Antibody Fv variants against a GIY-YIG domain-containing protein

The target was a GIY-YIG domain-containing protein, modelled as this sequence: MGARHYYVYILASHIGGTLYIGVTNDLIRRVGEHKLKLVEGFTEKYDVVKLVYFEQFDDPENAIKREKRLKKWSRAWKIALIEKDNPGWIDLYPEIAGGGG

Starting Fv, with VH and VL each numbered sequentially: VH: QVQLVESGGGVVQPGRSLRLSCAASGFTFSLFFMHWVRQAPGKGLEWVAVINLSGSSSYSVDSVKGRFTISRDNSKNTLFLQMNSLRAEDTAVYYCAKGAGINTFQLKLTVWGQGTTVTVSS VL: QSVLTQPPSVSAAPGQKVTISCSGSSSIVAMYAVSWYQQLPGTAPKLLIYDADLRRSGIPDRFSGSKSGTSTTLGITGLQTGDEADYYCGTWDSNSPGGVFGGGTKLTVL

Backbone model:
């Protein structure tokens, strides 16, 4: 029985832009779907597709709790979280999609 | 099974160099910041260094800045620590540790190796 | 520069409860929650709890975490002799920047 991995992630429209927080069990596929606009809604409507943050979890309950906590953070706290490890708001997707190999 | 295996430890004289390796398996190595943590005999844990996904950026504890360089080869699933100008106070077990993505902010180290011992003595 | 302070030791009898505190500057603990690690004698550390109170899958629920202000606490109920270990809190210090661990707490089960 193989372990499942869960990810809380943040998408941005641009540096300092609109943020979207989500949870998934397949980070590369889900972010790719957002970028190709295969996911209807907020990220498609506002072009919020740059992956600027992600964190792995070993179960879905803790991932969901973390997502809900992050959603309640002030914008300033969310920005500080991103900028701690990604000050340029660089899209992380090319690195993870191309380097897993 | 997720696994980290350190190697390259040994006994060396002060001022010499060692290079530690950490072989990773069972996960997509390039998705995670990777860390080194050390523990001197009879002492507590000391965080040493972290490297980002591509290996383009890193941080290290002040006591090793300019002497230690963390690096990674994602094509070989391997993390490295180059330790130059070794001092007696660098004597420790060195652990390789897997982060939880790019997130360092809570120091969430989900998988650890069993460590490799470095002894610096004359 | 930043220090996470833990008591050097705690002890209690089997079946009892202990708490281990971890405190630091308000900027570290207020923004970044701590993680807790158990290190059994002769072994590598093991992550127990992250984000102050999220227990890792497979860790018994007698281990718990809580946060209040600049302090966090690891609680262990129903103590067993196998819980004798060193316990560390850890977090990221944005001022350094870098990771920081507390000095560790030795738990003795009498």

All structures and effects described here were computed, and none was confirmed by experiment.

The first mutant, VH A100F, was predicted to be damaging relative to the starting Fv, which remained the template for further substitutions. In CDR-H3, the alanine had formed a backbone-to-backbone hydrogen bond with target Q56. Phenylalanine lay against Q56 without that bond, and the pose shifted. VH I102 lost its own backbone bond to target F54 and its contacts with target Y53 and L92, while VH N103 moved in on F54 and L92. The large ring probably pushed the loop out of register with the target strand.

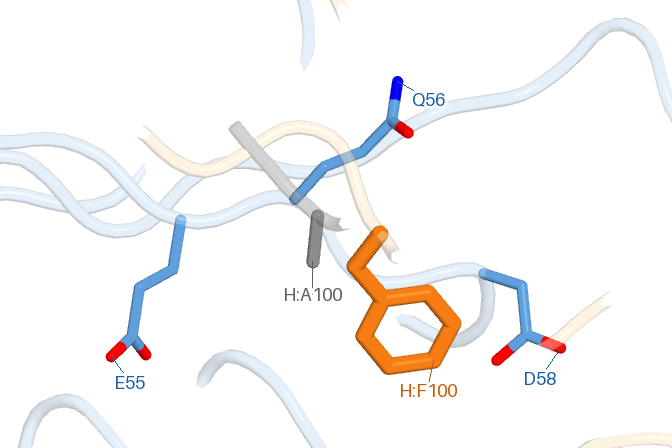
VH A100F beside target E55, Q56 and D58, with the old side chain in gray, the new one in orange and target residues in blue. Throughout, dashed lines are the polar contacts of just the one model drawn; the text follows the consensus of the predictions, so the two can differ.

VH S30G, in CDR-H1, was predicted to be tolerated. The serine had hydrogen-bonded to the backbone of target G99, whereas glycine made no consistent contact. Target G99 lies in a glycine-rich tail that is likely to be mobile, so the bond may have been worth little. The template kept serine.

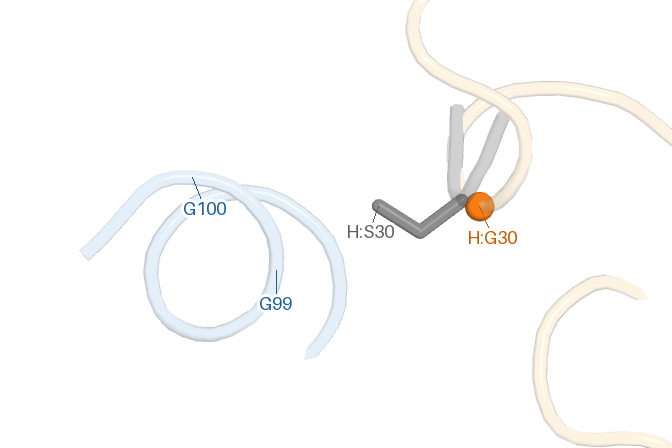
VH S30G with target G99 and G100.

In CDR-L2, VL D53E was predicted to be harmful and was set aside. Both acids formed a salt bridge with target R69, but in the mutant the neighbouring VL L54 no longer rested against target K65 and R69. The extra methylene seems to have preserved the charge pair at the expense of the fit beside it.

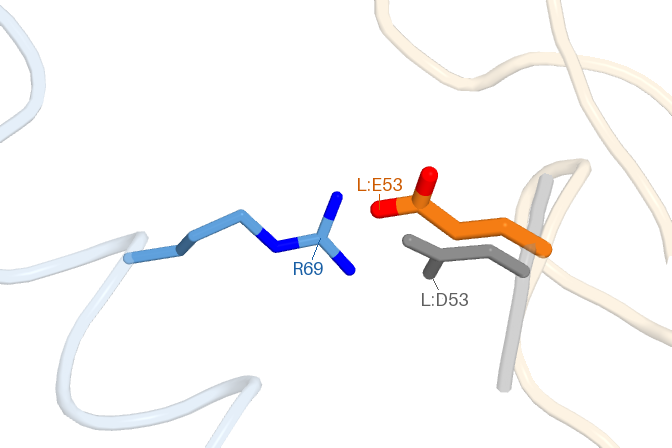
VL D53E next to target R69.

The CDR-H3 substitution VH G101V was predicted to be severely damaging. The glycine had only grazed target F54, and the mutant could not be placed reliably on the target, leaving no new contacts to compare. This position sits between VH A100 and I102, both bonded to the target strand through their backbones. A branched side chain may have lacked room there, or disfavoured a backbone shape that glycine adopts easily.

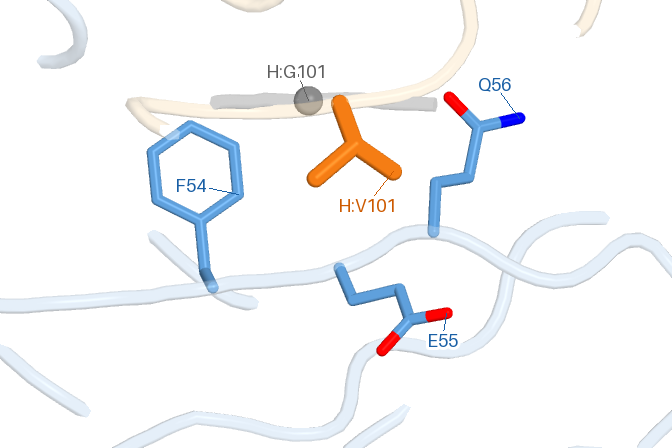
VH G101V with target F54, E55 and Q56.

VH L31M was predicted to be advantageous, and this mutant became the template. The CDR-H1 leucine had sat against target F54 and I96. Methionine kept those contacts and also reached target Y7. Its longer, unbranched side chain presumably covered more of this hydrophobic patch while remaining nonpolar.

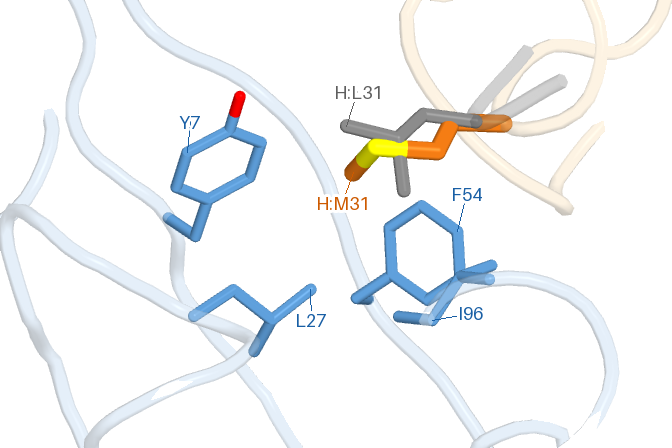
VH L31M among target Y7, L27, F54 and I96.

On the new template, VH T104D was predicted to be harmless, with no gain to carry forward. The CDR-H3 threonine had lain against target D85 and hydrogen-bonded to it through side chain and backbone. Aspartate instead touched target Y53, formed a salt bridge with target R66 and made a backbone hydrogen bond to target K84, but it also came close to the negative charge of target E55. The gains and penalties appear to have cancelled.

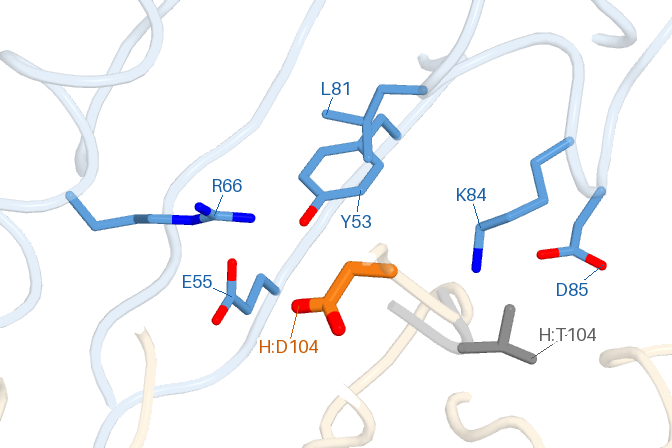
VH T104D with target Y53, E55, R66, L81, K84 and D85.

The mutant VL R55N was predicted to be damaging. This CDR-L2 position hydrogen-bonded to target N62 through its backbone with either side chain. The differences lay elsewhere in the loop: VL D51 lost a backbone hydrogen bond to target R69 and VL L54 lost contact with the same residue, although VL S57 gained contact with target D58. The arginine, which was retained, may have helped indirectly by holding the loop in shape.

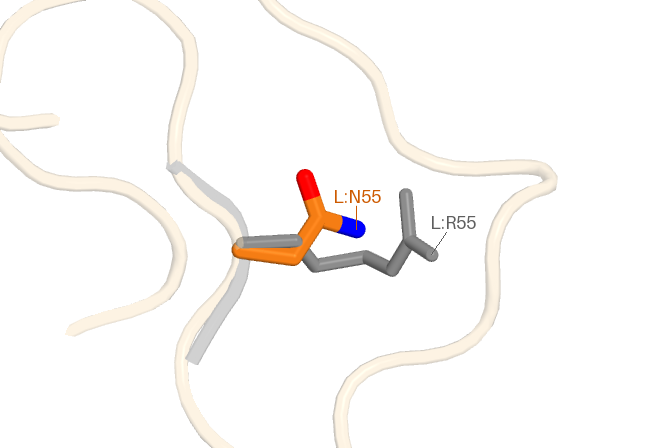
VL R55N, with no target residue near enough to be drawn.

At the base of CDR-H3, VH K98S was predicted to be harmful. Lysine had reached target Q56 with a hydrogen bond, while serine had no lasting contact with the target, probably because it was too short. A new contact between VH F105 and target W73 apparently did not make up the loss, and the lysine stayed.

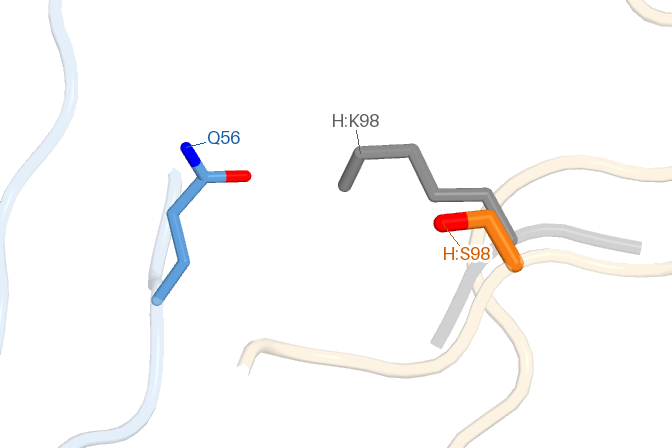
VH K98S and target Q56.

VL Y50N, a framework substitution just before CDR-L2, was predicted to be damaging. The tyrosine had lain against target F57 and N62 and hydrogen-bonded to N62. Asparagine only brushed target E55 and F57, and the hydrogen bond from VH Q106 to target E55 disappeared too. A small amide seemingly could supply neither the surface of the aromatic ring nor the reach of its hydroxyl.

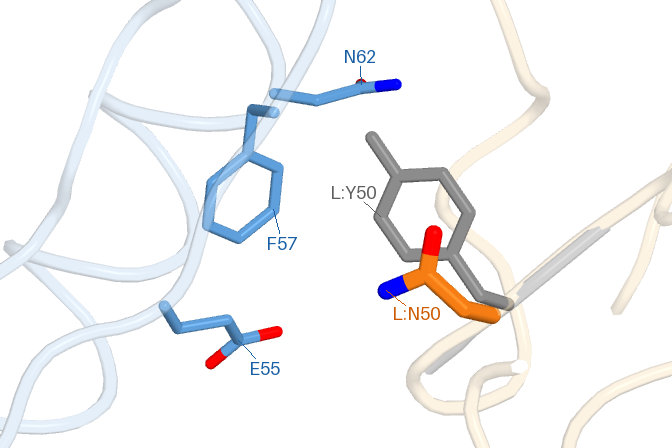
VL Y50N beside target E55, F57 and N62.

The charge reversal VL R56E was predicted to be very harmful. In the template, this CDR-L2 arginine formed a salt bridge with target D58. Glutamate placed a negative charge near the same aspartate. Turning an attraction into a repulsion would account for the large effect, even with the other contacts intact.

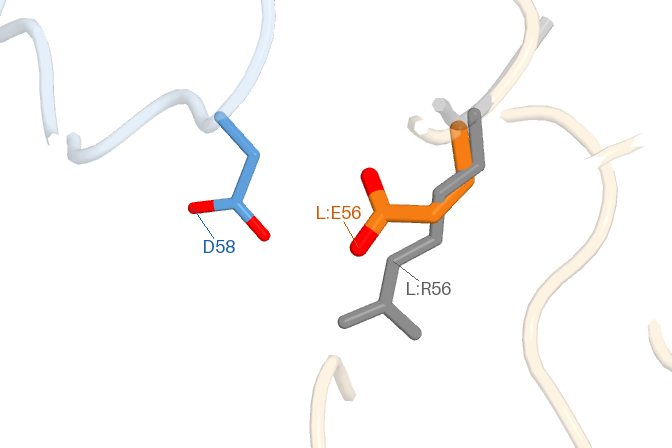
VL R56E next to target D58.

In CDR-H3, VH I102L was predicted to be helpful, and it joined VH L31M in the template. Like isoleucine, leucine nestled against target Y53, F54 and L92 and kept the backbone-to-backbone bond with F54. Around it, VH Y59 gained a hydrogen bond to the backbone of target K84, VH N103 lost its packing against target Y53, and VH T104 gave up its hydrogen bonds to target D85 while gaining contact with target E55. These mixed changes did not clearly explain the improvement, though branching further from the backbone may have suited the site.

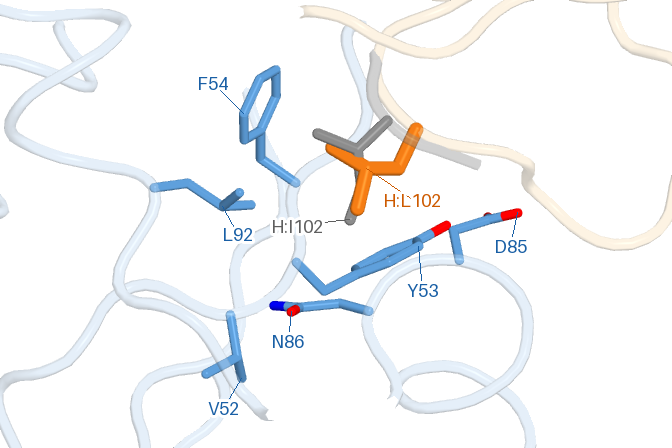
VH I102L among target V52, Y53, F54, D85, N86 and L92.

VL Y32G was predicted to be tolerated and left the template unchanged. Neither tyrosine nor glycine at this CDR-L1 position engaged the target consistently, which is probably why an entire aromatic ring could be removed with so little effect.

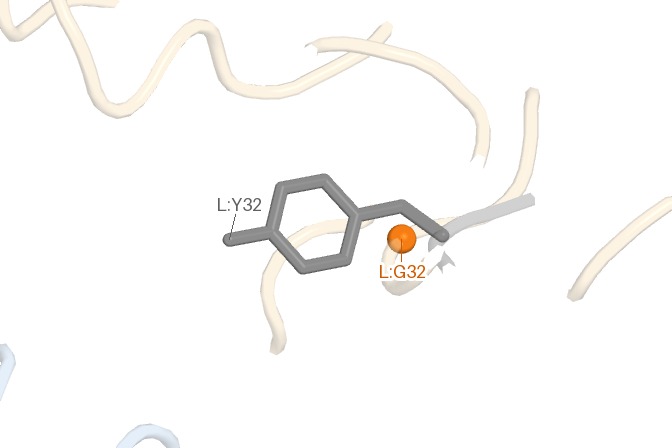
VL Y32G, with no target residue close enough to show.

The CDR-L2 mutant VL L54D was predicted to be severely damaging. Leucine had rested on a target helix, against N62, K65 and R69, and with aspartate no dependable binding arrangement emerged. An acid might seem a natural partner for these basic residues. However, lysine and arginine also have long hydrocarbon stems, and the leucine probably made use of that nonpolar surface.

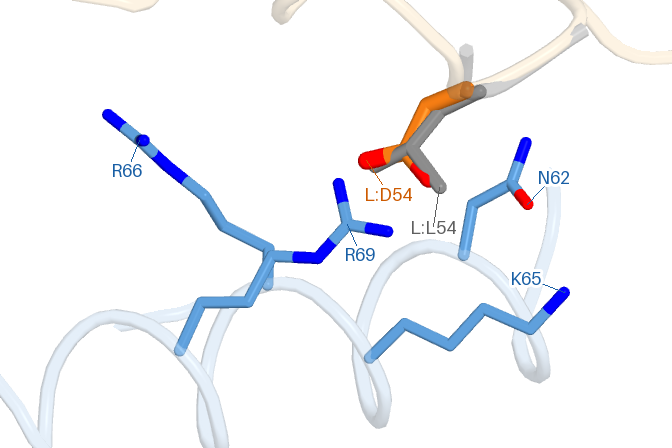
VL L54D laid onto the template's pose, with target N62, K65, R66 and R69.

VL D51S, in the same loop, was predicted to be very harmful. The aspartate had formed salt bridges with target R66 and R69, along with a backbone hydrogen bond to R69. Serine scarcely reached R69, and VL L54 lost its contact with that arginine as well. A neutral hydroxyl appeared unable to replace the carboxylate that held the loop against this basic patch.

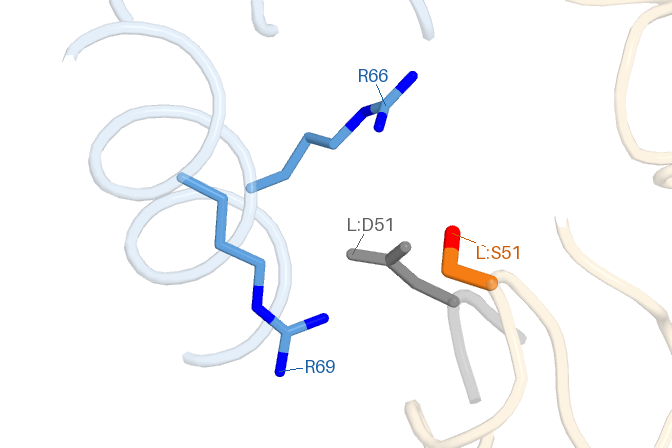
VL D51S with target R66 and R69.

VL L54K was predicted to be strongly damaging. Where leucine had fitted against target N62, K65 and R69, the lysine mutant yielded no trustworthy model of the complex. Repulsion from the basic helix could have contributed, but aspartate had also fared badly here. The simpler inference from both mutants was that the position needed a hydrophobic side chain.

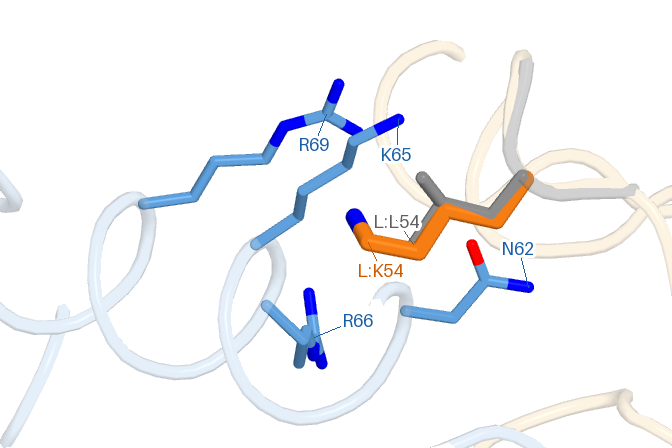
VL L54K laid onto the template's pose, beside target N62, K65, R66 and R69.

In CDR-L3, VL W92G was predicted to be advantageous and was added to the template. The tryptophan had touched target K84 in the starting Fv but by this stage had no stable contact, and glycine only skimmed K84. Elsewhere, VH L53 gained contact with target L92, VH L102 met target D85, and VH N103 hydrogen-bonded to target E55. The bond from VH Y59 to target K84 and the contact of VH T104 with target E55 were lost. Removing the bulky ring may have let the VH loops settle differently, making the benefit indirect.

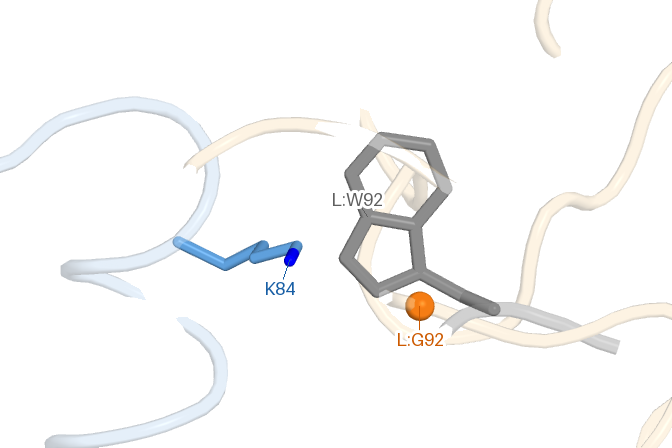
VL W92G and target K84.

VH F32Y was predicted to be harmless but no better than the template, and it was not adopted. The CDR-H1 phenylalanine had leaned on target Q56. Tyrosine kept that contact and added hydrogen bonds to target Y7 and Q56. Those bonds may only have repaid the cost of taking the hydroxyl out of water.

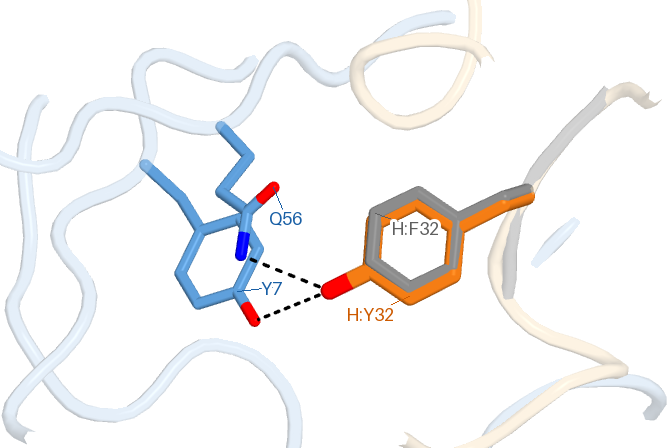
VH F32Y beside target Y7 and Q56.

The best design in the series was VH L31M + VH I102L + VL W92G. Together these substitutions were predicted to be strongly advantageous over the starting Fv, and the interface was modelled with confidence.

Final sequence: VH: QVQLVESGGGVVQPGRSLRLSCAASGFTFSMFFMHWVRQAPGKGLEWVAVINLSGSSSYSVDSVKGRFTISRDNSKNTLFLQMNSLRAEDTAVYYCAKGAGLNTFQLKLTVWGQGTTVTVSS VL: QSVLTQPPSVSAAPGQKVTISCSGSSSIVAMYAVSWYQQLPGTAPKLLIYDADLRRSGIPDRFSGSKSGTSTTLGITGLQTGDEADYYCGTGDSNSPGGVFGGGTKLTVL

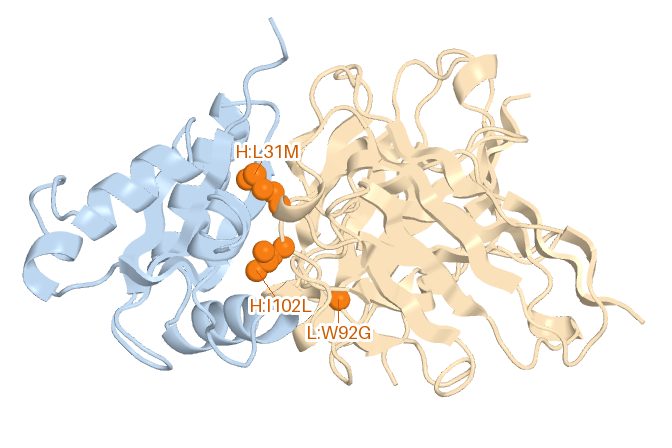
The whole final complex, with the target in pale blue, the binder in pale orange and the side chains that differ from the start as orange spheres.

Against this target, the predictions favoured a CDR-H3 paired by its backbone with target F54 and Q56, using a small alanine at VH 100, glycine at VH 101 and leucine over isoleucine at VH 102. Nearby, they favoured a flexible methionine at VH 31 for the hydrophobic patch around target Y7 and I96, and the long lysine at VH 98 over serine. In VL, they favoured tyrosine at 50 against target F57 and N62, leucine at 54 on the target helix, and complementary charges: aspartate at 51 for target R66 and R69, aspartate at 53 for target R69, and arginine at 56 for target D58. Arginine at VL 55 and glycine at VL 92 were also preferred, probably for indirect reasons, while VH 30, 32 and 104 and VL 32 accepted the substitutions tried. The changes most worth avoiding, by these predictions, were added bulk at VH 100 and especially VH 101, either charge at VL 54, loss of the acid at VL 51, and an acid at VL 56.